Researcher: The nanobody covers a mostly helical surface of a DUF3263 domain-containing protein from Gordonia, with exposed aromatic side chains flanked by charged ones.

The target is: MTNALHDTRNDVAREMARYLEQWAPFGGGDDEIFTTFGVSPSVFYSRLVHSLRVDPSLVVAHDVDKLIAYCVRKAGIAADAHAR

The starting binder is: QVQLVESGGGSVQAGGSLRLSCAASGSTSSIDYMGWFRQAPGKEREGVAALYTGDGSTYYANSVKGRFTVSLDNAKNTVYLQMNSLKPEDTALYYCAAHVDTDSGGYDDPDNVYWGQGTQVTVSA

This is the structural model for those sequences.
Amino acid sequence: MTNALHDTRNDVAREMARYLEQWAPFGGGDDEIFTTFGVSPSVFYSRLVHSLRVDPSLVVAHDVDKLIAYCVRKAGIAADAHAR
Amino acid sequence: QVQLVESGGGSVQAGGSLRLSCAASGSTSSIDYMGWFRQAPGKEREGVAALYTGDGSTYYANSVKGRFTVSLDNAKNTVYLQMNSLKPEDTALYYCAAHVDTDSGGYDDPDNVYWGQGTQVTVSA
């Protein structure tokens, strides 16, 4: 384990994933992203795509592929070669 | 189809408690998330609490953590919101919502979400 900043970043990715997992099915959550996490929605979703692909366990027993596809769409990311 | 009926709203003084109920009926076996949302006059609707029916995991807006508790009675298809230590800022129309999991549509397809008509909560100073 490196230092506390690494642990904090992993915790933030988990918090981002849990935040989205609860609100996105209802079409909500974008309005509070900046006040909650300090980043724009596009940055939030882009980081979450990467984090979920690296560590799918950030979500709790849900369809992670469906959530990743949602995040790709929300970020406006051009297709990831692996996603196609 | 899913129908949602909220109850339990009302007026209380700051520091008081209320318990909201939301009874789901119809094709309820496909519900994967249930939640509570609220909208105050002049503000956008915001999420309050949500529950994943698969394992009972819960999530709360930061403004209500430690004061509100969401729970589910599977036998009654009823989700509850216990609201303690209420503040005037909690004044809003509270909506119950249910998301159904389908093979069609994206994660946030609005056709997969059902809403109640809302129940008013008013907290006076």
């Amino acid at each position: 384990m490196t230092n506390a900043l690494h642990d904090t970043r992993n915790d933030v990715a988990r918090e981002m994933a849990r935040y989205l997992e609860q609100w996105a099915p209802f079409g909500g959550g974008d309005d509070e992203i900046f006040t909650t996490f300090g980043v724009s929605p596009s940055v939030f979703y882009s980081r979450l795509v990467h984090s979920l692909r690296v560590d799918p366990s950030l979500v709790v027993a849900h369809d992670v592929d469906k959530l990743i596809a949602y995040c790709v769409r929300k970020a406006g990311i051009a297709a990831d070669a692996h996603a196609r | 189809q899913v129908q949602l009926v909220e109850s339990g709203g009302g007026s209380v003084q700051a520091g008081g408690s209320l318990r909201l109920s939301c009874a789901a009926s119809g094709s309820t076996s496909s519900i994967d998330y249930m939640g509570w949302f609220r909208q105050a006059p002049g503000k956008e609707r915001e999420g309050v609490a949500a529950l994943y029916t698969g394992d009972g995991s819960t999530y709360y807006a930061n403004s209500v953590k430690g004061r509100f508790t969401v729970s589910l009675d599977n036998a009654k298809n009823t989700v509850y919101l216990q609201m303690n230590s209420l503040k005037p800022e909690d004044t809003a129309l509270y909506y119950c919502a249910a998301h159904v999991d389908t093979d069609s549509g994206g994660y946030d397809d609005p056709d997969n979400v059902y809403w109640g008509q809302g129940t008013q909560v008013t907290v006076s100073a």

Modeller: All structures and binding outcomes here are computed predictions, and none comes from an assay. Numbering is sequential along each chain, not an antibody scheme. Each step mutates the parent, the best binder so far.

Researcher: Is complex formation favoured by Y to E at position 52 with G to V at position 105?

Modeller: It is predicted to be disfavoured. In CDR2, Y52 grazes the target's Q22, V60 and A61, while G105 in CDR3 grazes its K66. The mutant has no reliable pose, so neither mutation can be singled out.

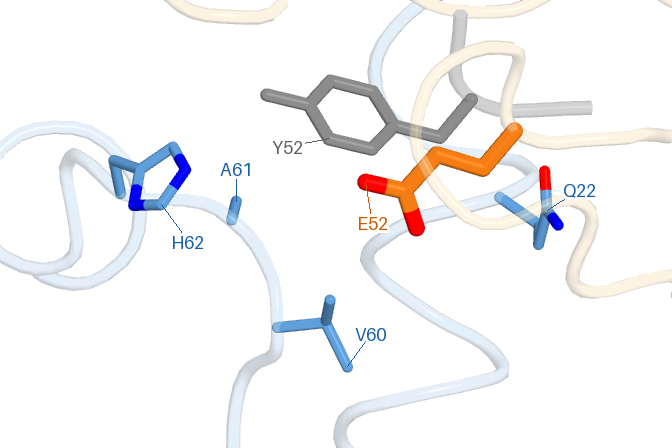
Position 52, Y (gray) to E (orange), with target Q22, V60, A61 and H62 (blue). Here and below, any dashes link polar atoms that lie close in one sampled model; the description keeps to bonds found in a majority of the models.

Researcher: Is H to I at position 99 deleterious?

Modeller: Yes, in the prediction. This CDR3 histidine rests against target P25 and F26, and isoleucine leaves the placement uncertain. A flat ring may fit there better than a branched chain.

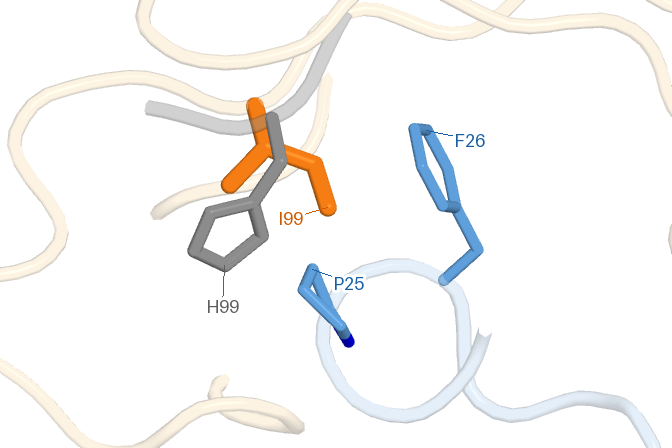
H to I at position 99, with target P25 and F26.

Researcher: What do Y to M at position 59 and D to G at position 108 do to affinity?

Modeller: They raise predicted affinity, and both carry forward. M59 in CDR2 keeps tyrosine's contacts with target R18, Y19, Q22 and W23. Position 108 in CDR3 trades packing on target Y70 and a salt bridge to R73 for a backbone-to-backbone hydrogen bond with A24. Binder Y107 gains a backbone hydrogen bond to R73. Glycine may let the loop settle closer, though either mutation could be responsible.

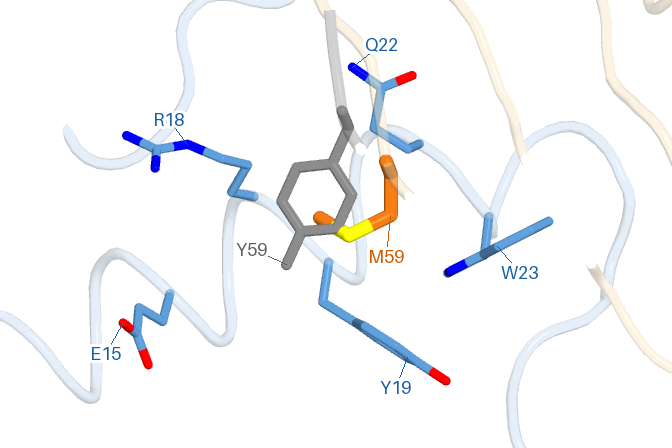
Y to M at position 59, with target R18, Y19, Q22 and W23.

Researcher: Does T to D at position 102 favour the complex?

Modeller: Predicted formation is about unchanged, so the parent stays. The backbone of T102 in CDR3 hydrogen-bonds to target K66, which aspartate only brushes. That bond appears dispensable.

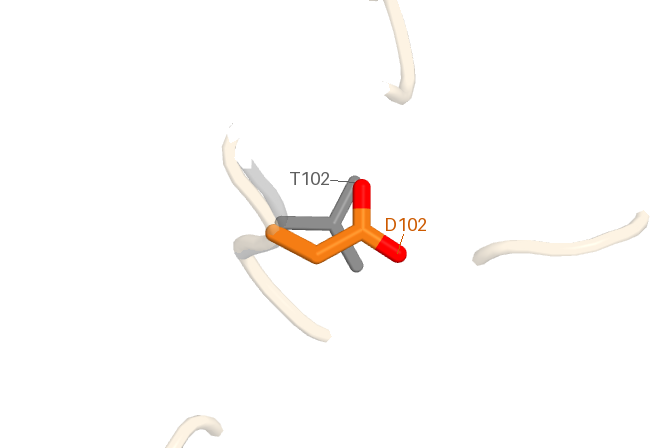
T to D at position 102, with no target residue near enough to draw.

Researcher: Does D to Y at position 101 harm binding?

Modeller: No, it is predicted to help, and it is kept. A salt bridge from CDR3 to target K66 gives way to packing against H62, D63 and K66, and binder D103 gains a backbone hydrogen bond to K66. Exposed salt bridges compete with water, so this one may be worth little.

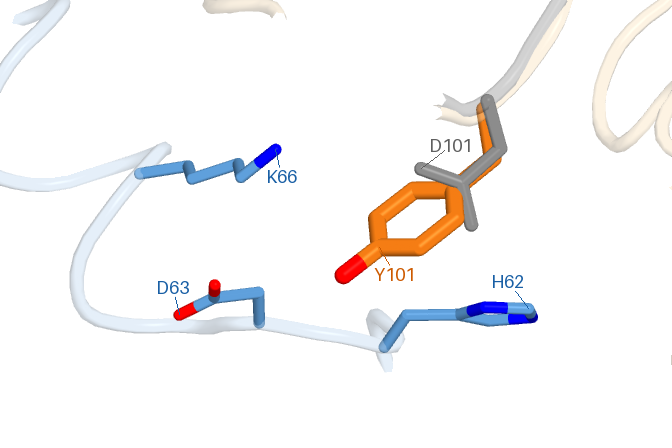
D to Y at position 101, with target H62, D63 and K66.

Researcher: How does G to F at position 35 affect affinity?

Modeller: It sharply reduces predicted affinity. This CDR1 glycine just reaches target F26, and with phenylalanine no dependable pose emerges. The added ring probably takes space that F26 needs.

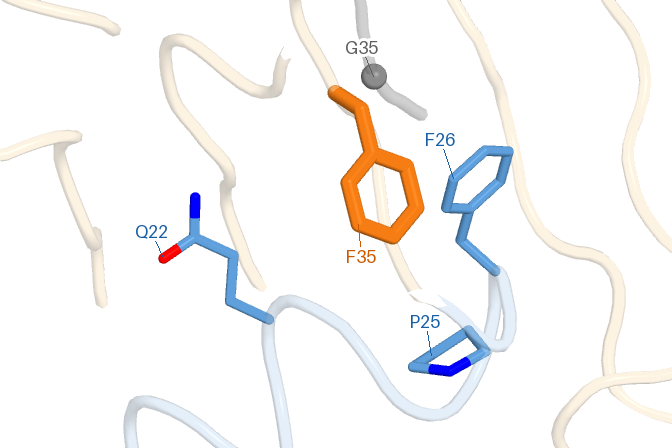
G to F at position 35, with target Q22, P25 and F26.

Researcher: Is the complex favoured by A to R at position 98?

Modeller: It is computed to be disfavoured. Both residues make only glancing contact from CDR3 with target F26, so the contacts don't explain the loss.

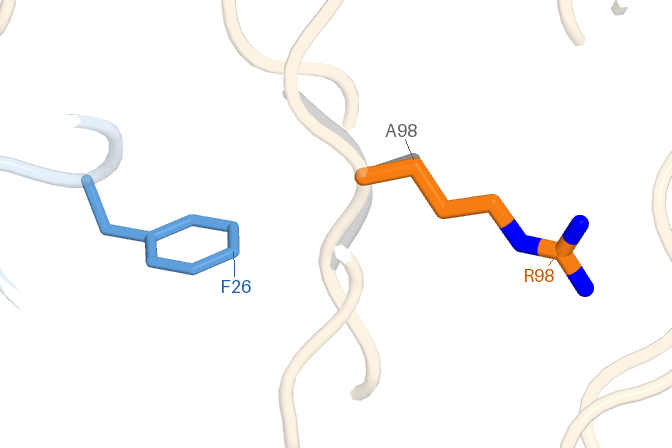
A to R at position 98, with target F26.

Researcher: Is Y to T at position 33 with Y to F at position 101 deleterious?

Modeller: Yes, as modelled. Y33 in CDR1 spans target E21, Q22, P25 and F26, while threonine reaches only the last two. F101 retains only K66, and binder Y52 loses a hydrogen bond to target H62. Either mutation could account for the decline.

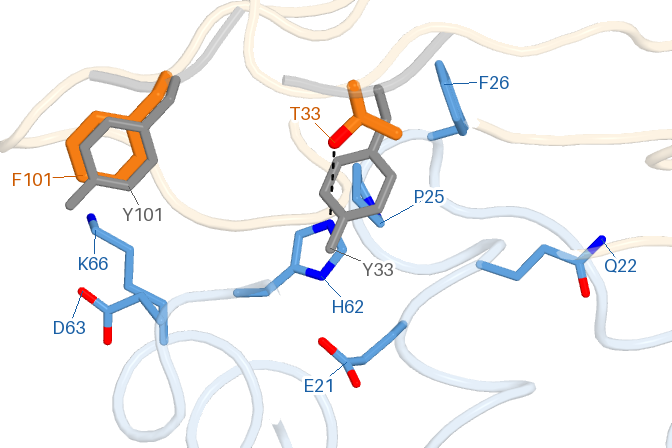
Y to T at position 33 and Y to F at position 101, with target E21, Q22, P25, F26, H62 and K66.

Researcher: What do Y to S at position 33 and Y to G at position 101 do to affinity?

Modeller: They lower it in the prediction. S33 also reaches only target P25 and F26, and G101 makes no lasting contact. Binder Y52 switches its hydrogen bond from target H62 to the A61 backbone, and Y107 picks up H62, apparently without making up for the two lost rings.

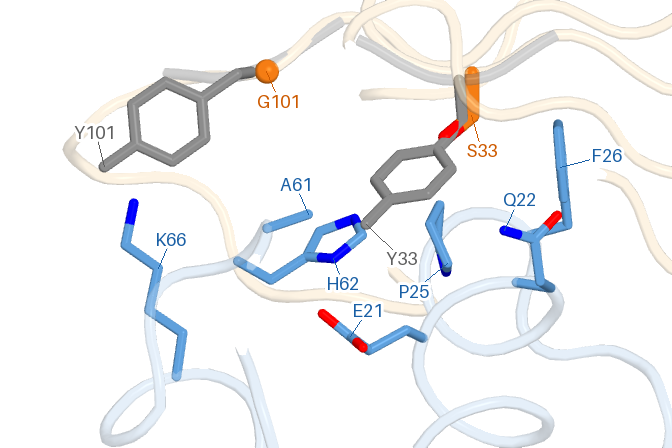
Y to S at position 33 and Y to G at position 101, with target E21, Q22, P25, F26, H62 and K66.

Researcher: Do Y to L at position 52 and G to V at position 108 favour the complex?

Modeller: They are predicted to disfavour it strongly. In the parent, Y52 lies against target V60 and hydrogen-bonds to H62, while G108 bonds to the A24 backbone. The mutant has no convincing pose. Leucine lacks the hydroxyl and valine may crowd the backbone contact, but their effects can't be separated.

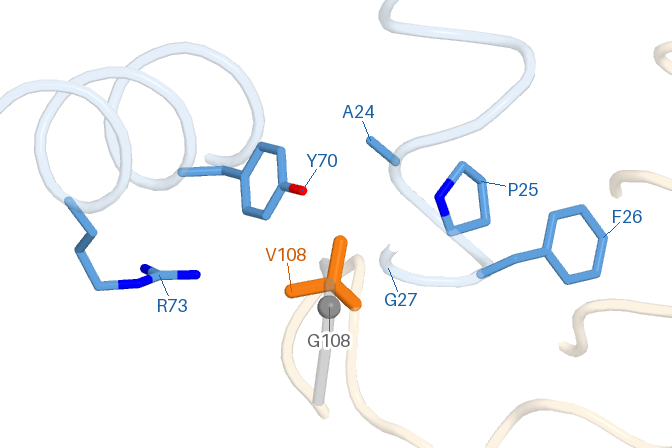
G to V at position 108, with target A24, P25, F26, G27, Y70 and R73.

Researcher: Is A to W at position 50 harmful?

Modeller: Yes, predicted binding weakens. Alanine in CDR2 sits against target Q22 and W23, whereas tryptophan contacts Q22 and F26. Its bulk probably displaces the binder from W23.

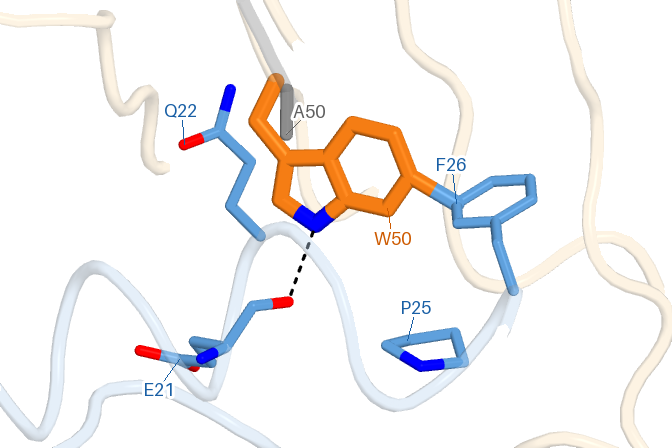
A to W at position 50, the old binder laid onto the new pose, with target E21, Q22, P25 and F26.

Researcher: What does A to S at position 50 do to affinity?

Modeller: It raises predicted affinity, giving a new parent. Serine keeps alanine's packing and hydrogen-bonds to both the backbone and side chain of target Q22, to which binder S57 adds a backbone bond. That seems to outweigh Y52 and Y101 losing their contacts with target H62.

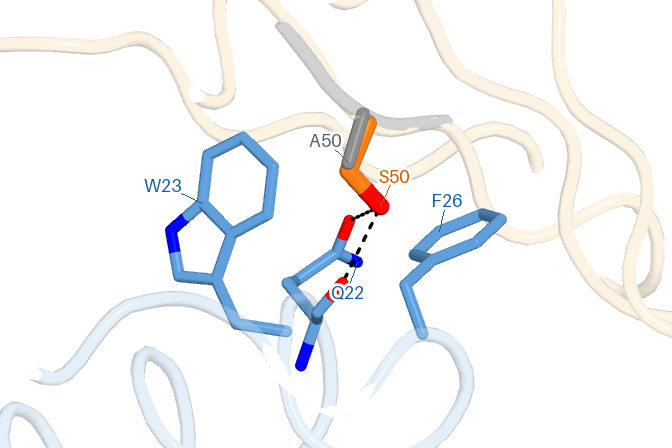
A to S at position 50, with target Q22, W23 and F26.

Researcher: Is complex formation favoured by Y to P at position 101?

Modeller: It is predicted to be largely unaffected, and tyrosine stays. In this parent Y101 packs only against target K66, and proline has no persistent contact. The ring therefore seems optional here, and its earlier benefit may partly reflect removing aspartate.

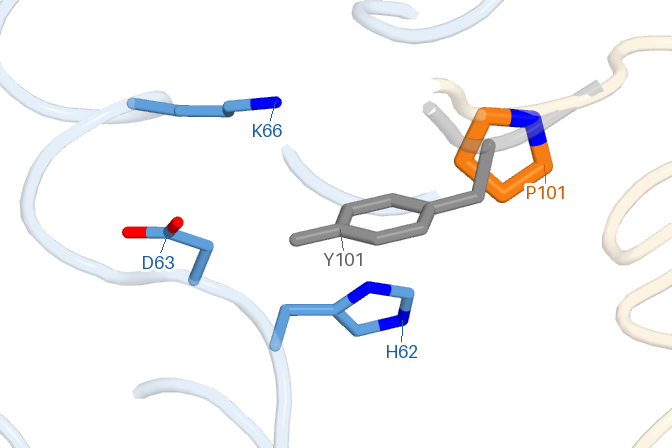
Y to P at position 101, with target H62, D63 and K66.

Researcher: Is G to R at position 35 with A to I at position 98 deleterious?

Modeller: Yes, severely so in the model. R35 presses against target W23 and F26, while I98, like alanine, only skims F26. Binder S50 loses both hydrogen bonds to target Q22. Crowding at position 35 would fit the phenylalanine result, though I98 may contribute.

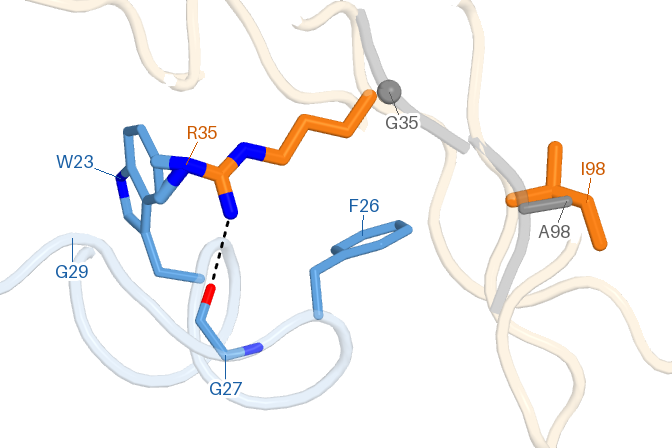
G to R at position 35 and A to I at position 98, with target W23, F26 and G27.

Researcher: What happens to affinity with Y to D at position 33 and G to P at position 108?

Modeller: Predicted affinity falls steeply. D33 keeps target F26 and hydrogen-bonds to H62, but gives up tyrosine's packing on E21, Q22 and P25 and its bond to the E21 backbone. P108 contacts target G27 and Y70 but, lacking an amide hydrogen, perhaps can't keep the A24 bond, which disappears. Binder S50 also loses its bond to the Q22 backbone. Both mutations are plausible causes.

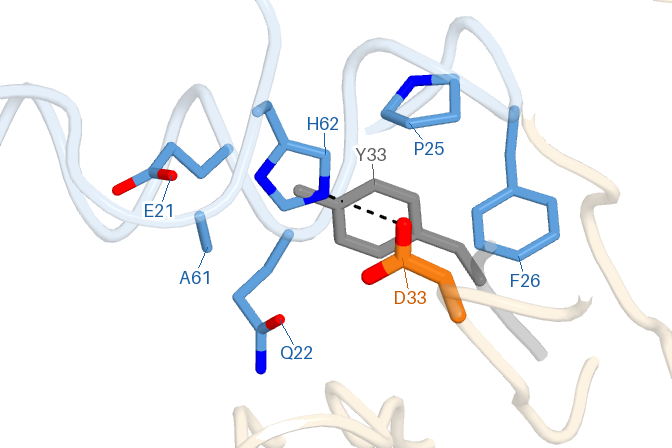
Y to D at position 33, with target E21, Q22, P25, F26 and H62.

Researcher: Do D to E at position 103 and G to F at position 105 favour the complex?

Modeller: They favour it in the prediction, and both carry forward. The two CDR3 positions keep their backbone hydrogen bonds to target K66, although T102 loses its own. F105 adds packing against that lysine, whose long hydrocarbon stem suits a ring, and binder D32 and Y101 gain contact with target H62. Neither mutation is tested alone.

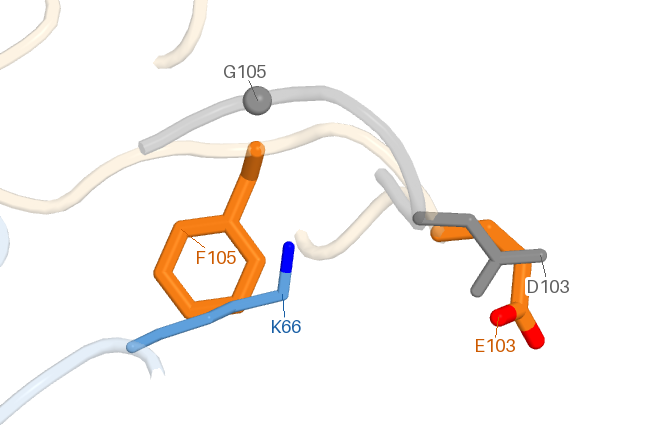
D to E at position 103 and G to F at position 105, with target K66.

Researcher: Does S to L at position 50 impair binding?

Modeller: Yes, predicted binding is much weaker. Leucine touches target Q22, W23 and F26 but can't make serine's hydrogen bonds, and binder D32 loses target H62. As with tryptophan, the site appears to disfavour bulk.

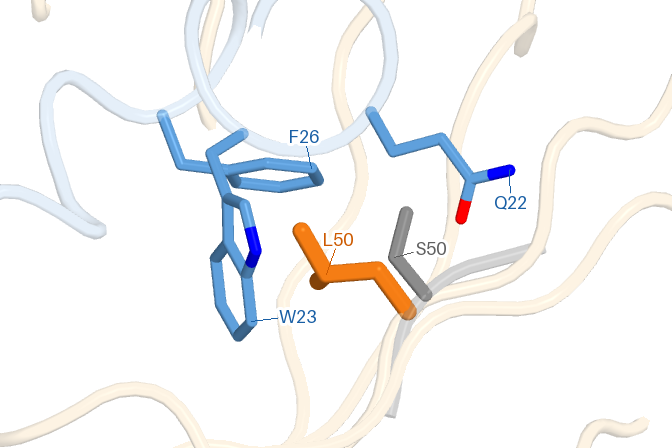
S to L at position 50, with target Q22, W23 and F26.

Researcher: What do S to A at position 50 and T to P at position 58 do to affinity?

Modeller: They greatly reduce modelled affinity. A50 retains only target W23, losing Q22. In CDR2, T58's backbone hydrogen bond to target R18 vanishes with proline, and binder D32 and Y33 lose their bonds to target H62 and E21. Alanine already trails serine, but proline's share is unknown.

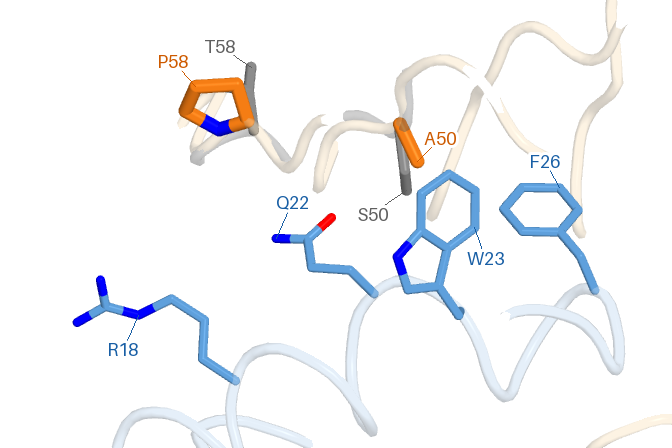
S to A at position 50 and T to P at position 58, with target R18, Q22, W23 and F26.

Researcher: Which design is best overall, and what does this target want?

Modeller: The current parent, with S50, M59, Y101, E103, F105 and G108, has a confidently modelled interface and is predicted to bind far better than the start.

Its sequence is: QVQLVESGGGSVQAGGSLRLSCAASGSTSSIDYMGWFRQAPGKEREGVASLYTGDGSTMYANSVKGRFTVSLDNAKNTVYLQMNSLKPEDTALYYCAAHVYTESFGYGDPDNVYWGQGTQVTVSA

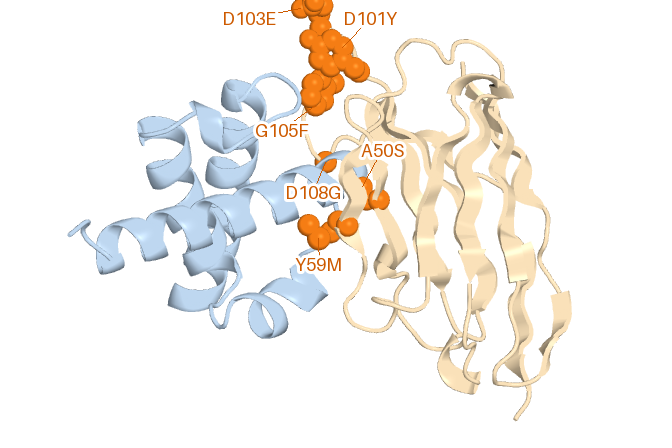
The final complex, target pale blue and binder pale orange, with changed side chains as orange spheres.

Modeller: The predictions favour nonpolar and aromatic cover for target W23, P25 and F26, supplied by binder Y33, F37, M59, A97, H99 and V113. Binder Y107 spans target A24, P25, K66, L67 and Y70. Target Q22 suits a small hydrogen-bonding side chain at position 50. Around target K66 and A24, the favoured designs use backbone bonds, a ring at 105 and glycine at 108, without the original salt bridges. Positions 101 and 102 show some tolerance.

The predictions argue against bulk at 35 or 50, arginine at 98 and isoleucine at 99. On the weaker evidence of paired mutations, they also favour keeping Y33 and Y52, and avoiding proline at 58 and proline or valine at 108.